# Side-chain changes in a nanobody against single-stranded DNA-binding protein

The binder, a 118-residue nanobody, covers a surface of β-strands and adjoining loops on single-stranded DNA-binding protein, where aromatic and small nonpolar side chains lie among charged ones. All structures and binding effects described here are computed, and none is measured.

Target sequence: MNKVILIGRLCRDPDLKNTTTGKAVATFNLAVDRRFKNKDGQKEADFVPIVVWGKQAEFAGQYLSKGSQIGVSGRLQVRSYDAQDGQRRYVTEVVADEINFISTKPKEGAKRSQQVPDEPMGLDADFHLMANDDDIPF

Starting binder sequence: EVQLVESGGGLVQPGRSLTLSCAASGFTVDDDLVGWYRQAPGKQRELVAAIHDDRIYYADSVKGRFTISRDNAKNSIYLQMNSLRPEDTALYYCARIAGPGFGRLSVWGQGTQVTVSS

A model of the two together, with the target as the first chain:
């Protein structure tokens, strides 16, 4: 069983890209607050990399922005890649299979009339199956 | 072009303090997830501290001893390292931290060496 459930805020707008086969992918870091502030009264957080595939990635790019608060349900994935300096790097990330809006934080002094869906951001079984298989669309 | 230039490294005795500085250009430290990594000889590069907005992260090994801060006017980030130990010896990198995959890539500076030795 591999299931991760997070509530947090986006550190920046999602990076949205299409693969060479046209499959969308969105990535962002999610700031997940820890239970207590540190000794200096600062908020402690974990910065968790999130990956979203397919139509759900397109919806994330359209509806999510820096400061958006979301719930993420997905799986933990550990992968490796060779960095440009030749060293092997390991990445721990969450591959989202469901995203729920909680709030959107608009820019101060600017009115935003962005409607946020009540339902989870994502397509159902097809997206979930692809995320669980760790397939790269191209 | 995004650039990050670290400074402030050196040789220090155990128990002493050192402040690292990182001057950033090509982006605003206020708008991004930024932080410090370190890499000791023969080990993987590890995240030491990060800051975004009013939120911070510290690795367990440095919690209570290291403090990350930033100065938005100077577009710089800092790492105050107190109670230094020999195991803190590493090359320290300032970074703009990106998510995985195909968008914006993480960017590192050249690093500044910190050596904690008697």

Numbering runs sequentially along each chain and follows no antibody scheme. Every change is made in the binder, on the template, meaning the best design so far.

## Ile56→Val/Gly99→Pro

In CDR2, Ile56 rests against target Gln42 and Glu44 and forms backbone hydrogen bonds with target Lys43 and Ala45. In CDR3, Gly99 grazes target Asn29. Once both changes are made, the binder is predicted to bind more tightly, and this design becomes the template.

Val56 keeps the same contacts, while Pro99 lies against target Thr27, Phe28 and Asn29. Binder Pro100 gains a backbone hydrogen bond to target Arg79, and binder Phe102 loses one to target Lys17. Proline plausibly adds packing and stiffens the loop, although neither change is tested alone.

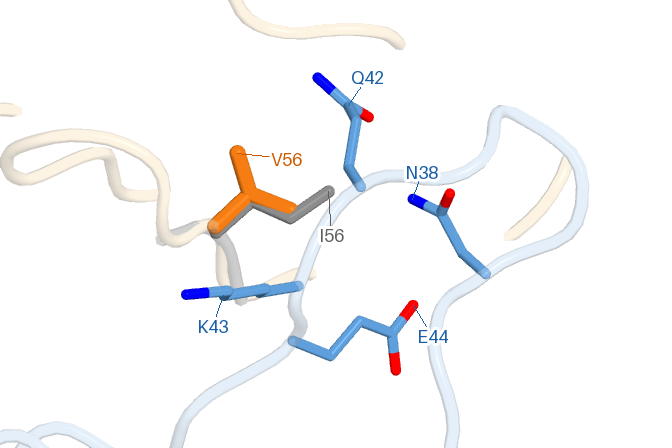
Ile56→Val, with the old side chain in gray, the new one in orange and target Asn38, Gln42, Lys43 and Glu44 in blue. Throughout, dashed lines are the polar contacts of just the one model drawn; only those that persist from model to model count as bonds in the text.

## Asp30→Leu/Arg55→His

Asp30 in CDR1 brushes target Lys66. Arg55 in CDR2 lies against target Asp33, Lys43 and Ala45 and forms a salt bridge with that aspartate, despite the nearby positive charges of target Arg9 and Lys43. Against the template, this design loses heavily on predicted affinity.

Leu30 makes no lasting contact. His55 keeps the packing but replaces the salt bridge with a hydrogen bond. Its shorter reach may be costly, though either change could be responsible.

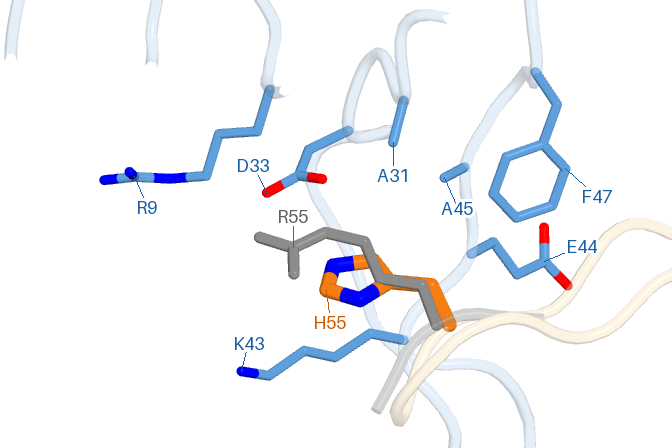
Arg55→His beside target Arg9, Asp33, Lys43 and Ala45.

## Asp31→Leu/Gly101→Tyr

Asp31 in CDR1 forms a salt bridge with target Lys66, and Gly101 in CDR3 just reaches target Arg79. The modelled interaction suffers greatly.

Leu31 only skims target Cys11 and Lys66, while Tyr101 meets target Val51 and Arg79. The binder shifts, losing backbone hydrogen bonds from its Pro100 to target Arg79 and from its Arg104 to target Asp15. The new packing apparently cannot repay the lost polar contacts.

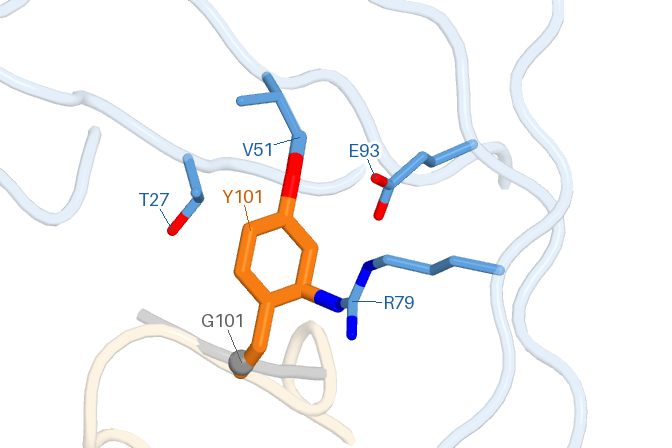
Gly101→Tyr with target Thr27, Val51, Arg79 and Glu93.

## Asp30→Glu/Asp32→Ile

Asp30 has marginal contact with target Lys66, whereas its CDR1 neighbor Asp32 lies against target Arg12 in a salt bridge. According to the model, these changes probably impair recognition of the target.

Neither new residue holds a contact. The binder moves, its framework Gln44 meeting target Tyr90 while its CDR3 loses the bond to target Arg79 and the packing against target Trp53. Removal of the salt bridge is a likely cause.

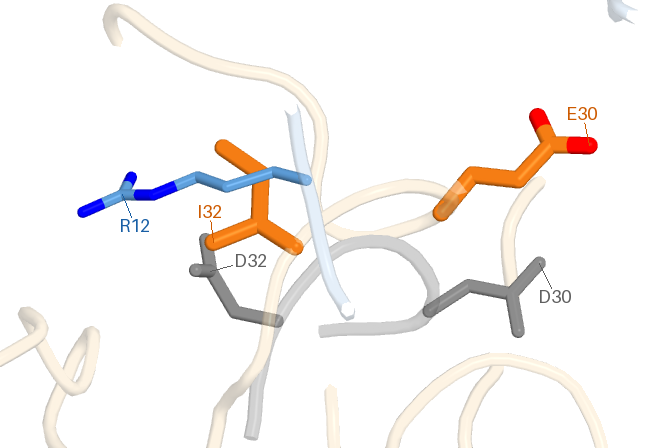
Asp30→Glu/Asp32→Ile with target Arg12.

## Val56→Asn/Pro99→Trp

Val56 runs along target residues 42–45, and Pro99 covers target residues 27–29. The changes seem to hurt predicted binding severely.

The binder cannot be placed reliably, so no contacts explain the result. Tryptophan may be too bulky for the proline's site, but asparagine could also contribute.

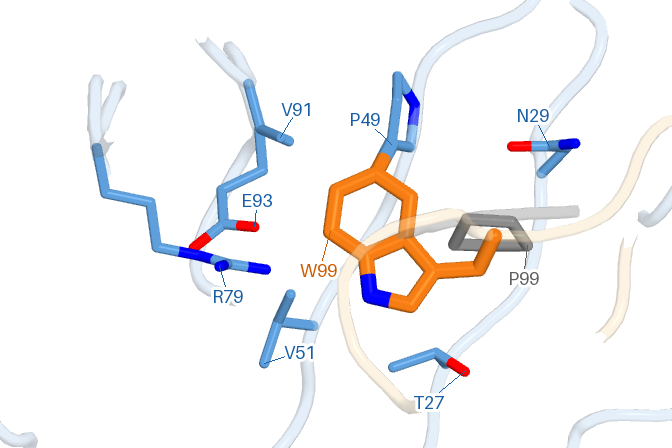
Pro99→Trp with target Thr27, Asn29, Pro49, Val51 and Arg79.

## Arg55→Asn

Arg55 spans target Asp33, Lys43 and Ala45, pairing its charge with the aspartate. With this change, the binder is expected to hold the target far less firmly.

No dependable bound arrangement emerges. This single change shows that the prediction is sensitive to position 55, probably because a short, neutral amide supplies neither arginine's reach nor its charge.

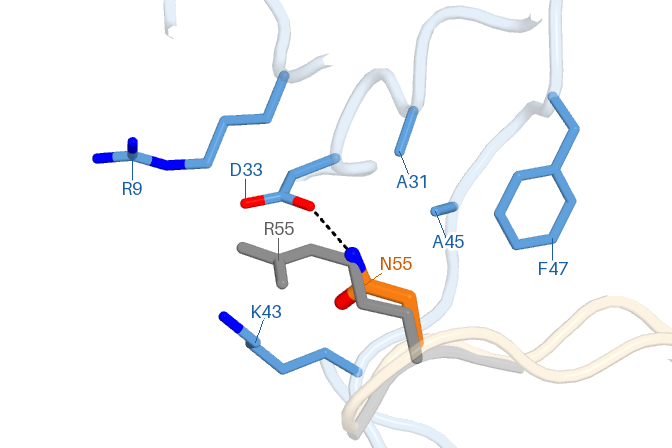
Arg55→Asn with target Arg9, Asp33, Lys43 and Ala45.

## Val56→Ile/Pro99→Ser/Gly103→His

Val56 adjoins target residues 42–45, Pro99 sits on target residues 27–29, and Gly103 in CDR3 lightly touches target Asp15, Lys17 and Thr27. Once these changes are made, the binder is predicted to bind more loosely.

Ile56 retains valine's contacts, Ser99 only grazes the strand, and His103 finds no stable partner. Binder Gln44 meets target Tyr90, but binder Arg104 loses its packing against target Arg12 and its backbone bond to target Asp15. A less well seated CDR3 is a plausible explanation.

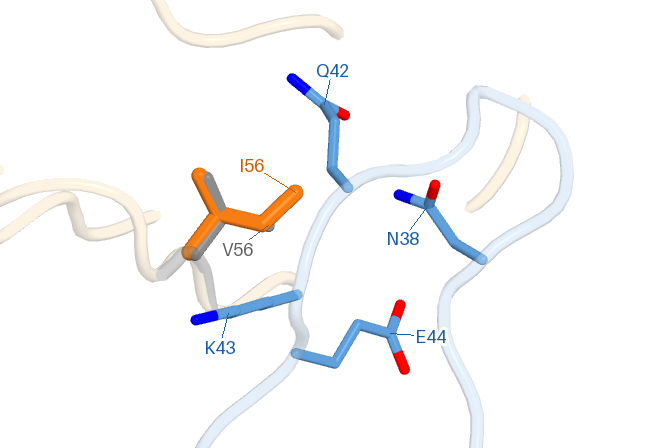
Val56→Ile beside target Asn38, Gln42, Lys43 and Glu44.

## Arg55→Tyr/Phe102→Tyr

Arg55 pairs with target Asp33. Phe102 in CDR3 contacts target Thr19, Val25 and Trp53, with a backbone hydrogen bond to target Thr27. This design roughly ties with the template on predicted affinity and is not carried forward.

Tyr55 lacks the salt bridge but covers target Asp33, Lys43, Ala45 and now Phe47. Tyr102 keeps only target Val25 and Trp53, and binder Tyr58 gains a hydrogen bond to target Gln42. Broad packing may substitute for charge at position 55, although the two changes could also offset each other.

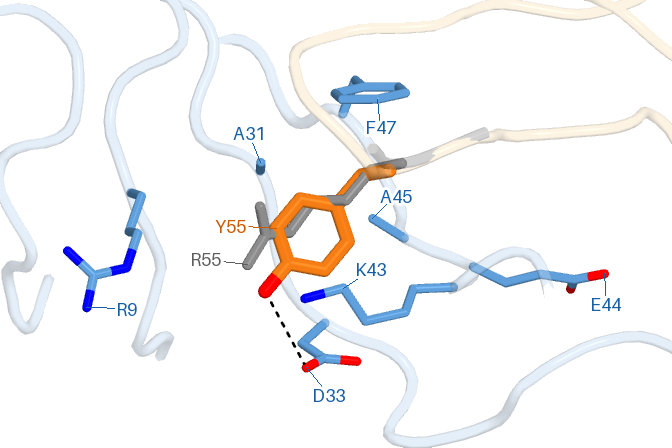
Arg55→Tyr with target Asp33, Lys43, Ala45 and Phe47.

## Asp30→Tyr/Gly103→Gln

Both original residues make only glancing contacts, Asp30 with target Lys66 and Gly103 with target Asp15, Lys17 and Thr27. The computed interaction suffers.

Tyr30 remains peripheral, and Gln103 has no lasting partner. Binder Phe102 trades target Trp53 for Lys17, and binder Arg104 leaves target Arg12. New contacts with target Tyr90 and Gln42 do not appear to compensate. As with histidine, a side chain at position 103 may disturb a loop shape that glycine permits.

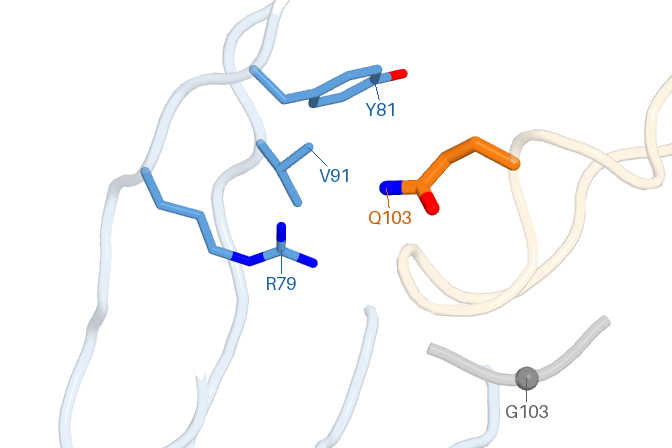
Gly103→Gln with target Arg79, Tyr81 and Val91, the old binder superimposed on the new pose.

## Asp32→Thr

Asp32 rests against target Arg12 and pairs with its charge. In the model, this change probably weakens recognition of the target.

Thr32 makes no persistent contact. Because the change stands alone, it supports the inference that target Arg12 favors an acidic partner here.

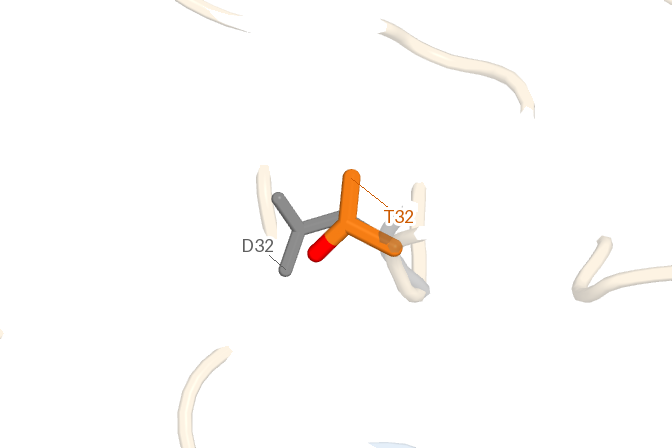
Asp32→Thr, with the old binder superimposed on the new pose and no target residue near enough to draw.

## Asp32→Glu/Val56→Glu

Asp32 bridges to target Arg12, and Val56 lies against target Gln42 and Glu44. These changes seem to do great harm to predicted binding.

The model finds no reliable placement from which to read contacts. Glu32 preserves its position's charge, whereas Glu56 introduces a negative charge that target Glu44 might repel.

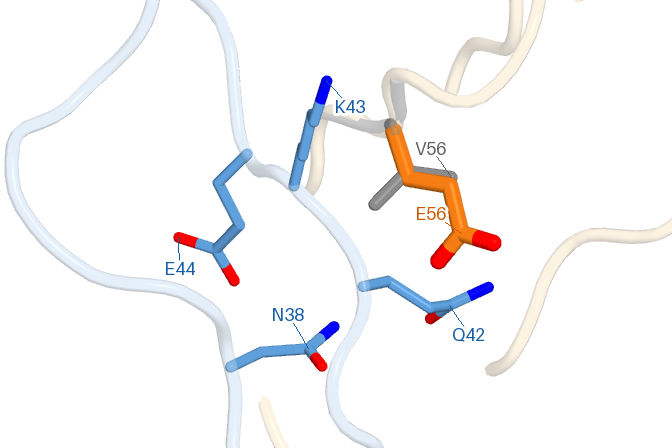
Val56→Glu superimposed on the template's pose, with target Asn38, Gln42, Lys43 and Glu44.

## Asp31→Leu/Asp32→Gly/Tyr58→Val

Asp31 and Asp32 pair with target Lys66 and Arg12, respectively, while Tyr58 in CDR2 skims target Asn38, Gln42 and Glu44. With these changes, the binder is expected to hold the target much less firmly.

Its position on the target is too uncertain to assign contacts. Removing both CDR1 salt bridges is a likely cause, with an unknown contribution from Val58.

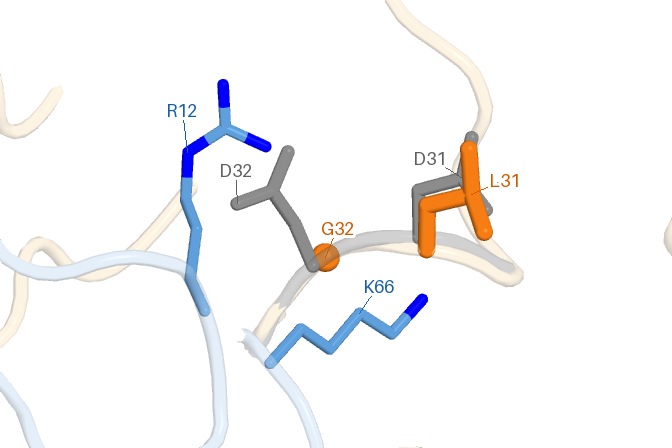
Asp31→Leu/Asp32→Gly superimposed on the template's pose, with target Arg12 and Lys66.

## Asp32→Glu/Ala98→Leu/Leu105→Glu

Asp32 pairs with target Arg12. In CDR3, Ala98 just reaches target Asn29, and Leu105 has no regular contact. Once the changes are introduced, the binder is predicted to bind more tightly, and this design becomes the template.

Glu32 keeps the salt bridge, and Leu98 now lies against target Arg12 as binder Arg104 gives up that packing. Glu105 brushes target Tyr81. An acid at the target arginine's tip and a nonpolar group alongside may suit it well, but no change can be credited alone. The tolerance of Glu32 also points to Glu56 as the liability in Asp32→Glu/Val56→Glu.

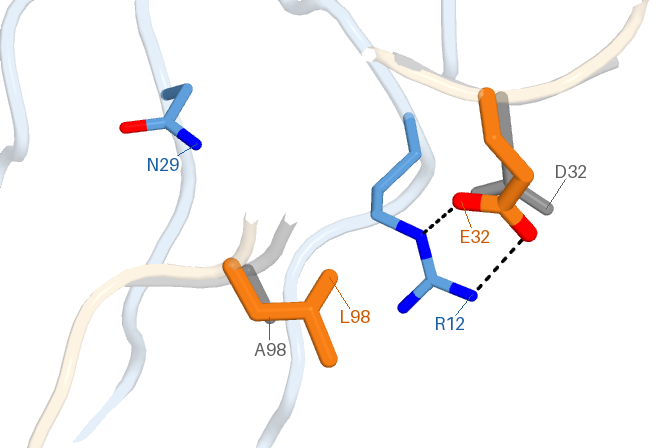
Asp32→Glu/Ala98→Leu with target Arg12 and Asn29.

## Val56→Asn/Leu98→Trp

Val56 contacts target Gln42 and Glu44, and Leu98 leans on target Arg12. Against the template, this design loses on predicted affinity.

Asn56 retains the backbone bonds but exchanges its packing for a hydrogen bond to target Gln42. Trp98 still contacts target Arg12. Both designs containing Asn56 lose ground, suggesting a preference for nonpolar packing there, although each also introduces a tryptophan.

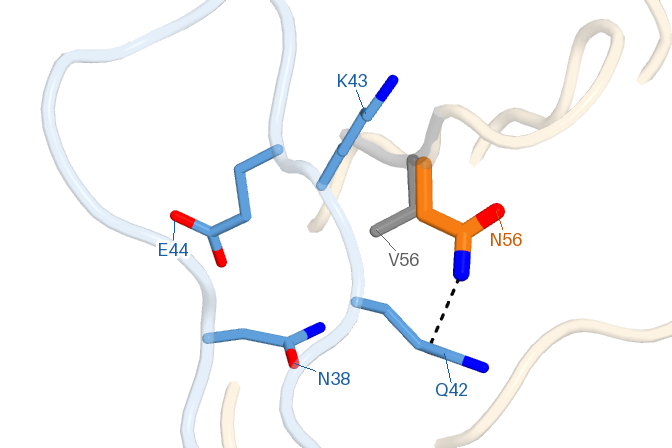
Val56→Asn beside target Asn38, Gln42, Lys43 and Glu44.

## His52→Trp

His52 in CDR2 sits against target Cys11 and Phe47 and hydrogen-bonds to the cysteine's backbone. The modelled interaction benefits from this change, which is carried forward.

Trp52 preserves those contacts and extends over target Arg9, Leu10 and Ala31, while binder Arg55 loses its packing against target Asp33. The indole probably helps by covering more surface while still offering a ring NH to the target backbone.

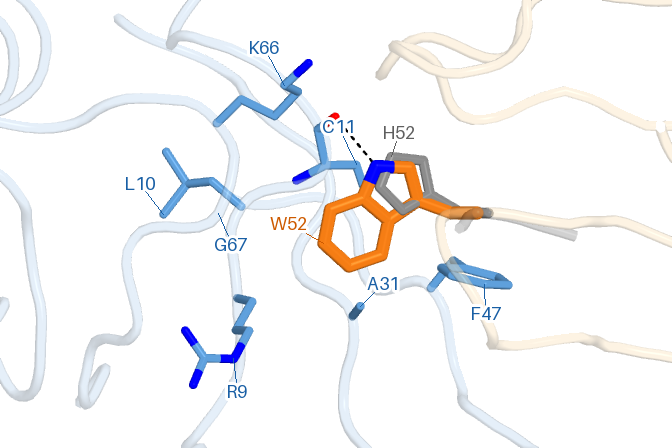
His52→Trp with target Arg9, Leu10, Cys11, Ala31 and Phe47.

## Asp32→Glu/His52→Trp/Ile56→Val/Ala98→Leu/Gly99→Pro/Leu105→Glu

The best design overall combines these changes and is predicted to bind far better than the starting nanobody, with a confidently modelled interface.

Final binder sequence: EVQLVESGGGLVQPGRSLTLSCAASGFTVDDELVGWYRQAPGKQRELVAAIWDDRVYYADSVKGRFTISRDNAKNSIYLQMNSLRPEDTALYYCARILPPGFGRESVWGQGTQVTVSS

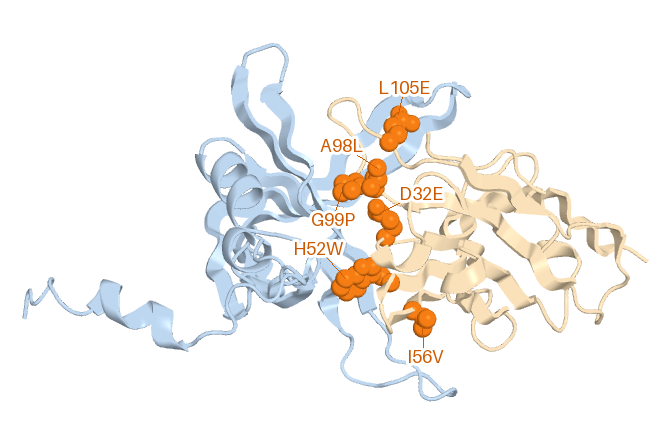
The final complex, with the target in pale blue, the binder in pale orange and side chains that differ from the start as orange spheres.

## What the target wants from a binder

In CDR1, the predictions favor acids at positions 31 and 32, facing target Lys66 and Arg12. The evidence is firmer at 32, where either aspartate or glutamate serves.

In CDR2, they favor tryptophan at 52, which joins binder Leu33, Ala50 and Tyr57 around target Phe47. Position 55 appears to need a large side chain, arginine or possibly tyrosine. Valine or isoleucine suits position 56, whose backbone pairs with target Lys43 and Ala45.

In CDR3, the favored combination has Leu98 against target Arg12, Pro99 on target residues 27–29 and an aromatic ring at 102 against target Val25 and Trp53, with glycines at 101 and 103.

The predictions argue most directly against removing the acid at 32 or placing a short amide at 55. On evidence from combined changes only, they also disfavor leucine at 31, polar or acidic residues at 56, serine or tryptophan at 99, and bulky replacements for the two glycines.